Biochemist: The target is a deoxynucleoside kinase domain-containing protein from Synergistota.

Target sequence: MGQIQIIVEGMTASGKSTVVNLLSERLGFKVMPEEFRDQHDLLSRFHHDRKWAFPMQLNFLVTRFAQYLCASEEDHYILDRSVFGDKVYATLYYKQGYFRDSQFGCYLTLYDSLLRYTKAPRLLILVHCPFEEIMRRIHARGREDEIAAGEEYWRMLYNAYAPFIDFVKMEMDIPNFLVLDLSDPNFIHTPERVDRFLDEVRSFFPDRFGGETGTGR

Starting minibinder: MSSKQKDFLKVLVEMLKLIFRNFSDPEFREMFVDFFKDFLERSGLFDPKQVKAYYNYFKSLKDKFDR

The two are predicted to dock like this:
Amino acid sequence: MGQIQIIVEGMTASGKSTVVNLLSERLGFKVMPEEFRDQHDLLSRFHHDRKWAFPMQLNFLVTRFAQYLCASEEDHYILDRSVFGDKVYATLYYKQGYFRDSQFGCYLTLYDSLLRYTKAPRLLILVHCPFEEIMRRIHARGREDEIAAGEEYWRMLYNAYAPFIDFVKMEMDIPNFLVLDLSDPNFIHTPERVDRFLDEVRSFFPDRFGGETGTGR
Amino acid sequence: MSSKQKDFLKVLVEMLKLIFRNFSDPEFREMFVDFFKDFLERSGLFDPKQVKAYYNYFKSLKDKFDR
């Protein structure tokens, strides 16, 4: 049976896509295609009216579990974002008063029920980026919904990720965790740092990269 | 139908009922049905004929709660 090899997590604009692409291109993992559909325009609605928070989070939850199950059929997938990150958002929204207690209870019941059918990834990577750089990237991307959300919203989310690794350890017995700090925006252009990161990732997969010392084959 | 398919359907139906009991707005309920249809389509566990059949079942369930 299959197993997700790597889950890559991090908040909006943290650099996850860069890390996912690097792992795929340099280490040969395949990225599970993201097929998120927002036919009800919930992301935009949510950034303008918080009453849409629960429908939006439910849509993400079921979409992420479907992707998780698909990715689990093979032994070569990277999953870019997962239900673990989604729960950080949902928990924050509940604490901000966007959900009634009963609504959040529904979310948690569904999350826990579906999680029982999932297998742990071999490695979870949390991509971290300083808040000022996250804000710079959000503004540079120019997505109206993200800009309209405002700096205070993004700061609350940033702080909500502080306990992320401890939280995930409570949810699932994942054998390996890695935090990648992208404080240096030139990380991808610094071969020594990139190679050190890739070496560390390879060390978690000795069955896959045990012969890598003979590179060039 | 596999045991895995049956388990997931039971979970989805039970959860949809729970969600409907906690949300009375018909627009939200319609969205929830659409989300669960998307799950059936994207999970890789159900063929298109099964997806259509269970989507129709989810809609009939919603109609009962909307009454």

Structural biologist: All structures and binding effects here are computed, and confirming them would take experiments.

Biochemist: The first trial changes binder Asp38, which forms a salt bridge with target Arg37, to Asn. What happens?

Structural biologist: Predicted affinity is higher, and this becomes the working design. Asn38 hydrogen-bonds to target Gln39, although binder Glu41 also loses its bridge to Arg37. A neutral amide may suit this target loop better than a charge.

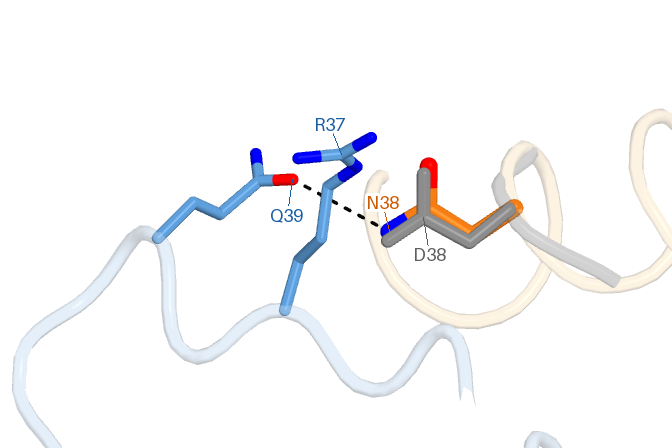
Binder Asp38 to Asn, with the old side chain gray, the new one orange, and target Arg37 and Gln39 blue. Here and below, any dashes link polar atoms that lie close in one sampled model; the discussion ignores those that don't recur across predictions.

Biochemist: Next come Lys4 to Tyr, Glu27 to Phe and Met31 to Leu. Lys4 has no steady partner, Glu27 pairs with target Arg45, and Met31 lies against target His40, Leu42 and Trp52.

Structural biologist: That scores far below the working design. Tyr4 reaches target Tyr117 and Phe27 meets Trp52, but the salt bridge goes and Leu31 keeps only His40. Thinner packing at position 31 may contribute, though the edits cannot be separated.

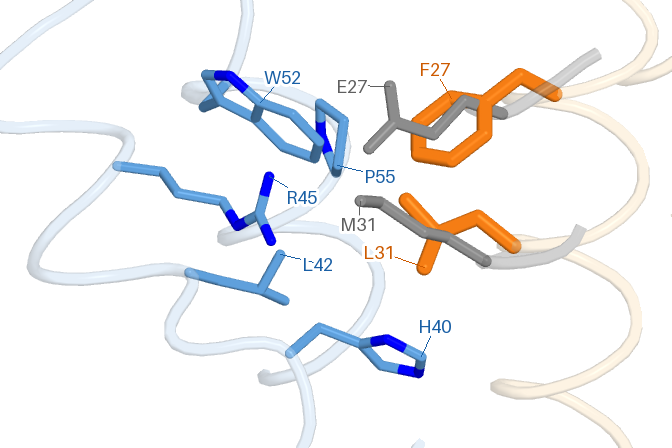
Binder Met31 to Leu and Glu27 to Phe, near target His40, Leu42, Arg45 and Trp52.

Biochemist: What about Val11 to Phe, Asn22 to Gln and Phe23 to Leu? Val11 grazes the target helix around Leu114, Asn22 contacts target Ser102 and Cys106, and Phe23 rests on target Phe54 and Gln103.

Structural biologist: The modelled interaction gets much weaker. Phe11 packs more fully and Gln22 keeps its partners, but Leu23 loses Gln103, and binder Phe32 and Phe35 lose some packing. The altered bulk may unseat the binder's second helix.

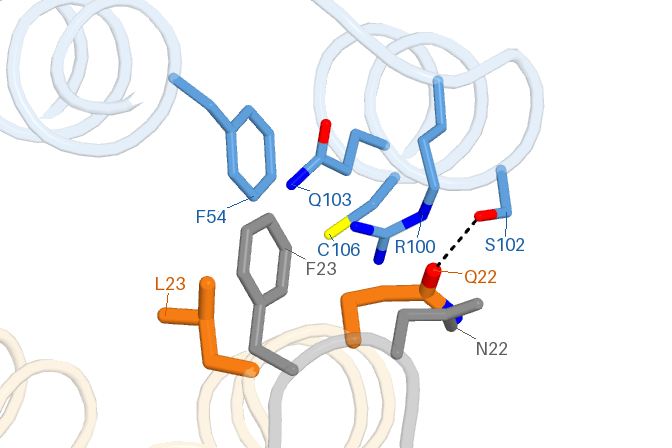
Binder Asn22 to Gln and Phe23 to Leu, with target Phe54, Ser102, Gln103 and Cys106.

Biochemist: And Phe36 to Lys? The ring sits against target Leu58, Val62 and Leu110.

Structural biologist: By the model, this variant is far less likely to bind, and it has no reliable placement. Burying a charge among those hydrophobic side chains is probably too costly.

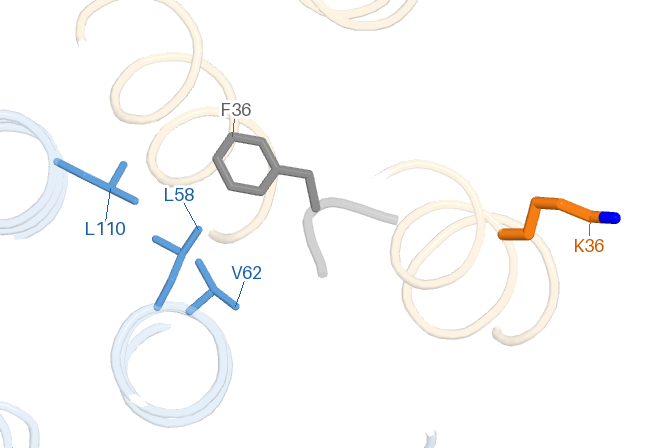
Binder Phe36 to Lys, overlaid on the earlier pose beside target Leu58, Val62 and Leu110.

Biochemist: Now take Asn22 to Met, Arg42 to Tyr and Gly44 to Val. On the target, Asn22 hydrogen-bonds to Ser102, Arg42 lies against Arg37, and Gly44 brushes Cys70.

Structural biologist: Predicted affinity is much lower. The pose is too uncertain for contacts to explain why. Losing a polar partner or a flexible loop glycine could matter.

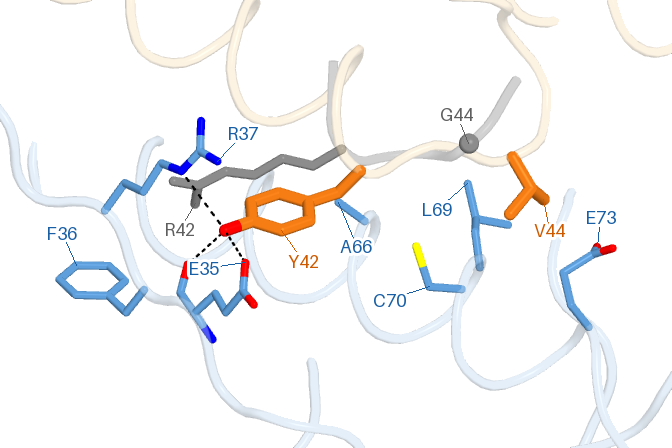
Binder Arg42 to Tyr and Gly44 to Val, near target Glu35, Arg37 and Cys70.

Biochemist: How does Lys4 to His fare, given that the lysine makes no lasting contact?

Structural biologist: It scores below the working design. His4 only skims target Tyr117, which does not explain the drop.

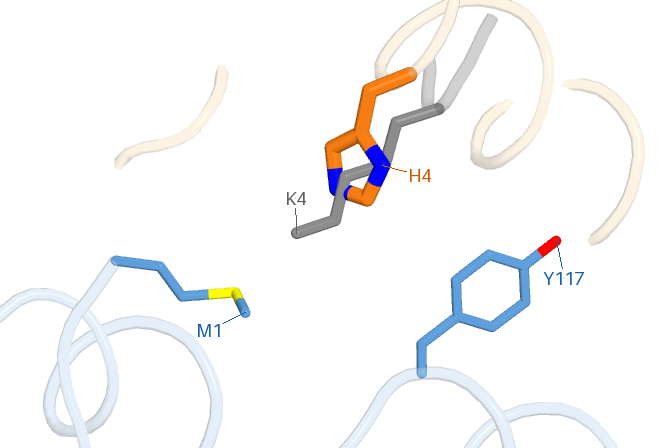
Binder Lys4 to His, with target Met1 and Tyr117.

Biochemist: Binder Ile19 touches target Leu58 and Cys106. What does Ile19 to Leu do?

Structural biologist: The modelled interaction gets much stronger, and the edit is kept. Leu19 retains both partners and adds target Phe54, while binder Arg42 shifts its packing from target Arg37 to Glu35. Moving the branch farther from the backbone probably fits this hydrophobic patch better at the same size.

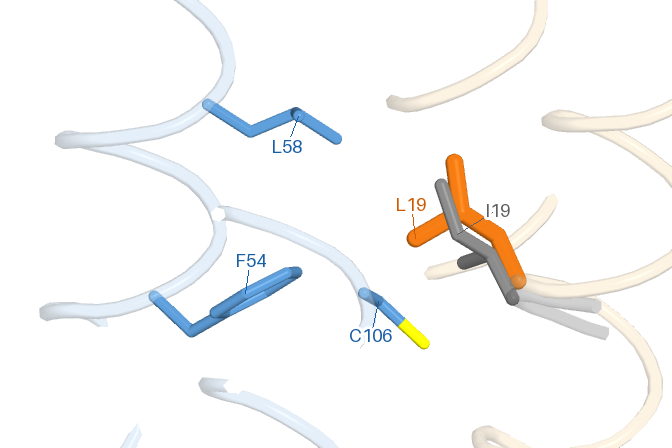
Binder Ile19 to Leu, among target Phe54, Leu58 and Cys106.

Biochemist: And Phe35 to Met, where the ring contacts target Leu42, Pro55, Leu58 and Asn59?

Structural biologist: Predicted affinity is lower. Met35 loses Leu42 while holding the others, suggesting that a broad ring spans this surface better than a flexible chain.

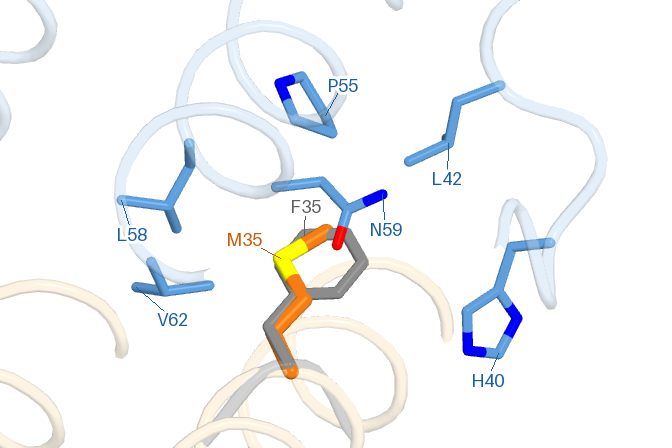
Binder Phe35 to Met, with target Leu42, Pro55, Leu58 and Asn59.

Biochemist: Another trial combines Phe8 to Leu, Met31 to Ile and Arg42 to Met. Phe8 touches target Leu69, Leu114 and Tyr117, and Met31 still meets His40, Leu42 and Trp52. Arg42 hydrogen-bonds to the backbone of target Glu35, close to Arg37.

Structural biologist: This scores above the working design, so all three carry forward. Leu8 gives up Leu114 and Ile31 gives up Leu42, while Met42 settles against target Glu35, Arg37 and Thr63. Binder Val11 and Phe35 also gain packing. Relieving repulsion between the arginines is a plausible benefit, but no variant isolates it.

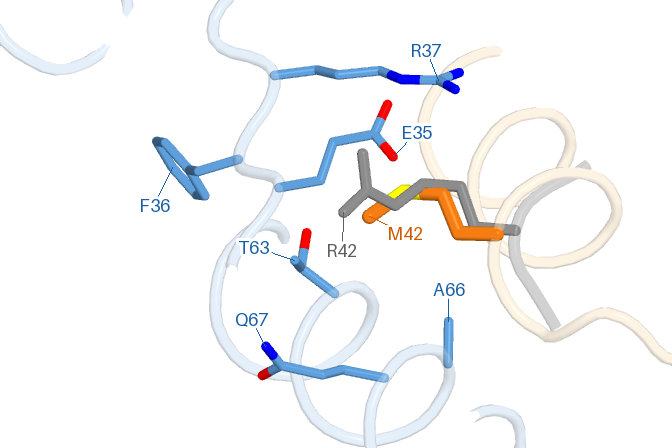
Binder Arg42 to Met, beside target Glu35, Arg37 and Thr63.

Biochemist: Binder Lys4 now lightly contacts target Leu69 and Tyr117. What about Lys4 to Met?

Structural biologist: Predicted affinity is essentially unchanged, so Lys4 stays. Met4 leans on Tyr117, but that contact apparently adds little.

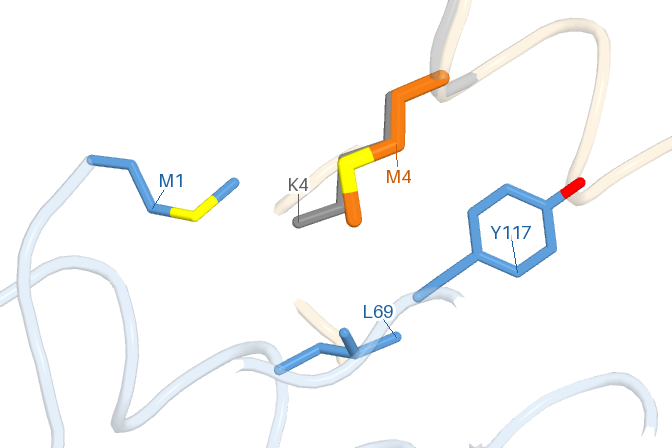
Binder Lys4 to Met, near target Leu69 and Tyr117.

Biochemist: Consider Leu8 to Met, Ile31 to Lys and Leu45 to Asp. On the target, Leu8 touches Leu69 and Tyr117, Ile31 touches His40 and Trp52, and Leu45 touches Leu69 and Glu73.

Structural biologist: The model finds binding far less likely and gives no dependable pose. Charges replace hydrophobic contacts, and Asp45 might repel Glu73, but individual effects are unknown.

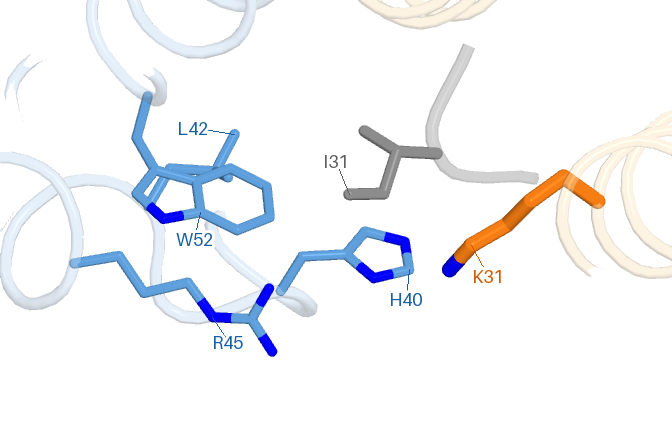
Binder Ile31 to Lys, overlaid on the earlier pose near target His40, Leu42, Arg45 and Trp52.

Biochemist: What happens with Met15 to Trp? The methionine lies along target Cys106, Thr109 and Leu110.

Structural biologist: The modelled interaction gets weaker. Trp15 trades Cys106 for target Ser113, binder Leu8 loses Leu69, and binder Val11 changes partners. The large ring may displace the binder's first helix.

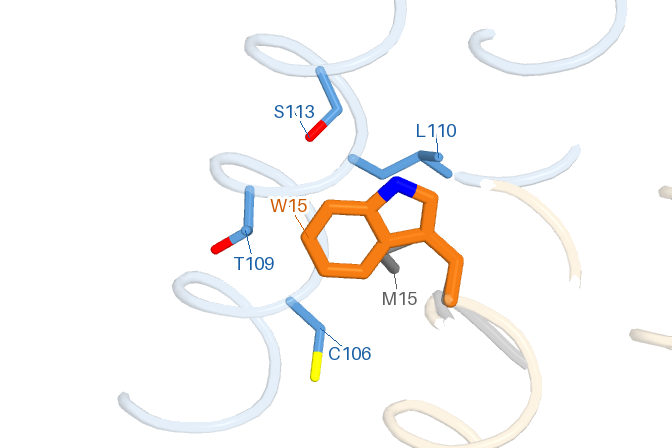
Binder Met15 to Trp, with target Cys106, Thr109, Leu110 and Ser113.

Biochemist: And Glu27 to Asp, shortening the side chain paired with target Arg45?

Structural biologist: It scores about level with the working design, which keeps Glu27. Asp27 has no steady target contact, so the salt bridge seems to contribute little.

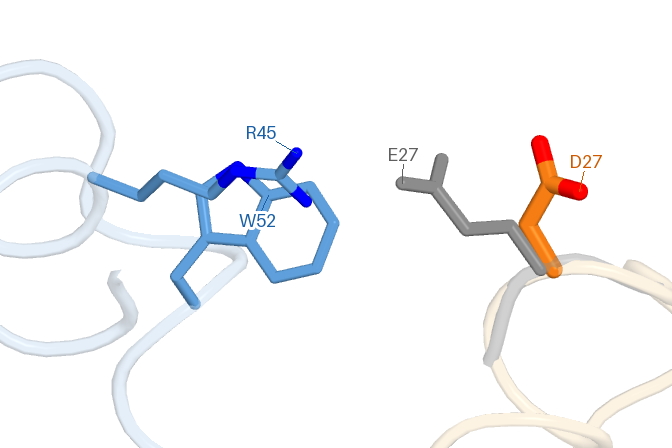
Binder Glu27 to Asp, near target Arg45 and Trp52.

Biochemist: How about Met15 to Gln, Glu27 to Met and Ser43 to Trp? Met15 and Glu27 have those same partners, while Ser43 touches target Ala66 and shares a backbone hydrogen bond with target Cys70.

Structural biologist: Together they lower predicted affinity. On the target, Gln15 hydrogen-bonds to Ser113 and the Leu110 backbone but loses Cys106, Met27 meets Trp52, and Trp43 moves to Leu69. Binder Leu8 and Val11 change contacts as they do with Trp15, hinting that methionine seats that helix better, though any of the edits could contribute.

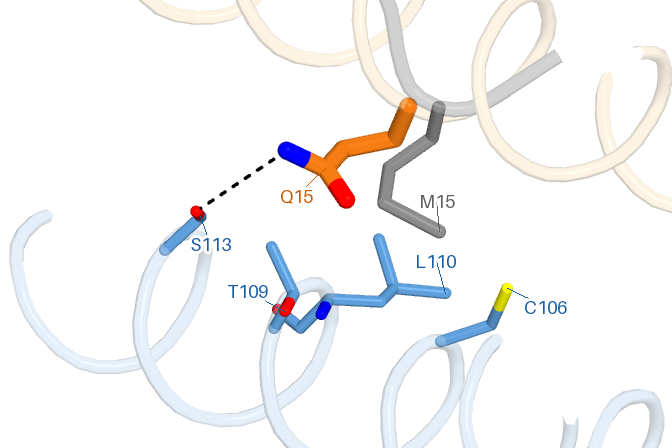
Binder Met15 to Gln, beside target Cys106, Thr109, Leu110 and Ser113.

Biochemist: Binder Leu18 rests on target Cys106 and Thr109. What does Leu18 to Glu do?

Structural biologist: The modelled interaction is about as strong as before, and Leu18 stays. Glu18 only brushes Cys106, so this position may be exposed enough to tolerate a charge.

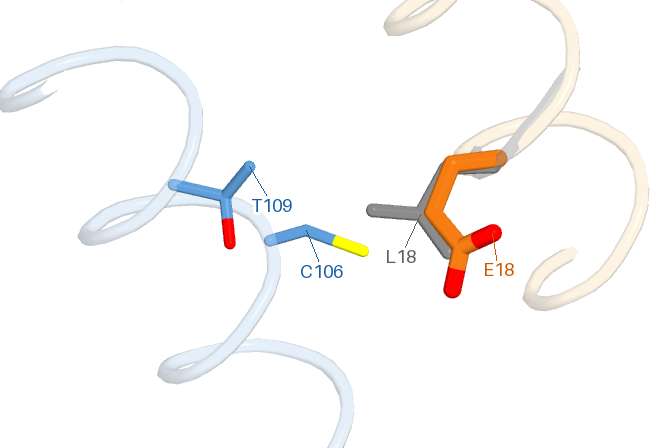
Binder Leu18 to Glu, with target Cys106 and Thr109.

Biochemist: Which design comes out best overall?

Structural biologist: The one carrying Phe8 to Leu, Ile19 to Leu, Met31 to Ile, Asp38 to Asn and Arg42 to Met. It scores far above the start, with a confidently predicted interface.

Final sequence: MSSKQKDLLKVLVEMLKLLFRNFSDPEFREIFVDFFKNFLEMSGLFDPKQVKAYYNYFKSLKDKFDR

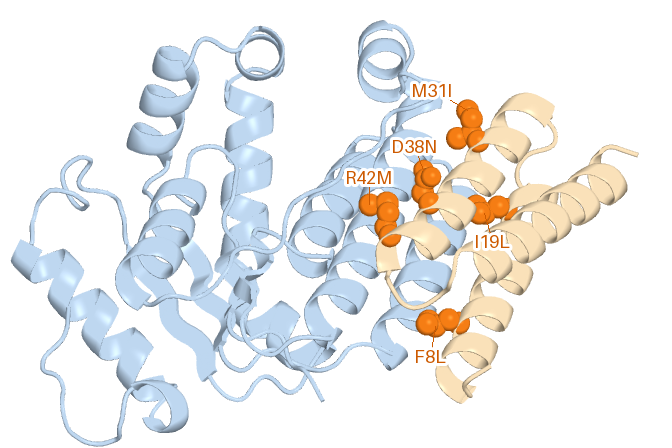
The final complex, with the target pale blue, the binder pale orange and the changed side chains as orange spheres.

Biochemist: So what does this target want from a binder?

Structural biologist: The predictions favor well-fitted hydrophobic side chains over target Phe54, Leu58, Val62, Cys106 and Leu110. On the binder, that means leucine at 19, phenylalanine at 35 and 36, and methionine at 15. Binder Phe23, Phe28, Phe32 and Phe39 extend that surface, though none is tested alone. Near target Arg37, the predictions favor neutral Asn38, while Met42 is supported only together with Leu8 and Ile31.

Binder positions 18 and 27 look more tolerant, and extra contact at 4 brings no predicted gain. The model disfavors lysine at 36, tryptophan at 15, methionine at 35 and histidine at 4, as well as the combination that puts charges at 31 and 45.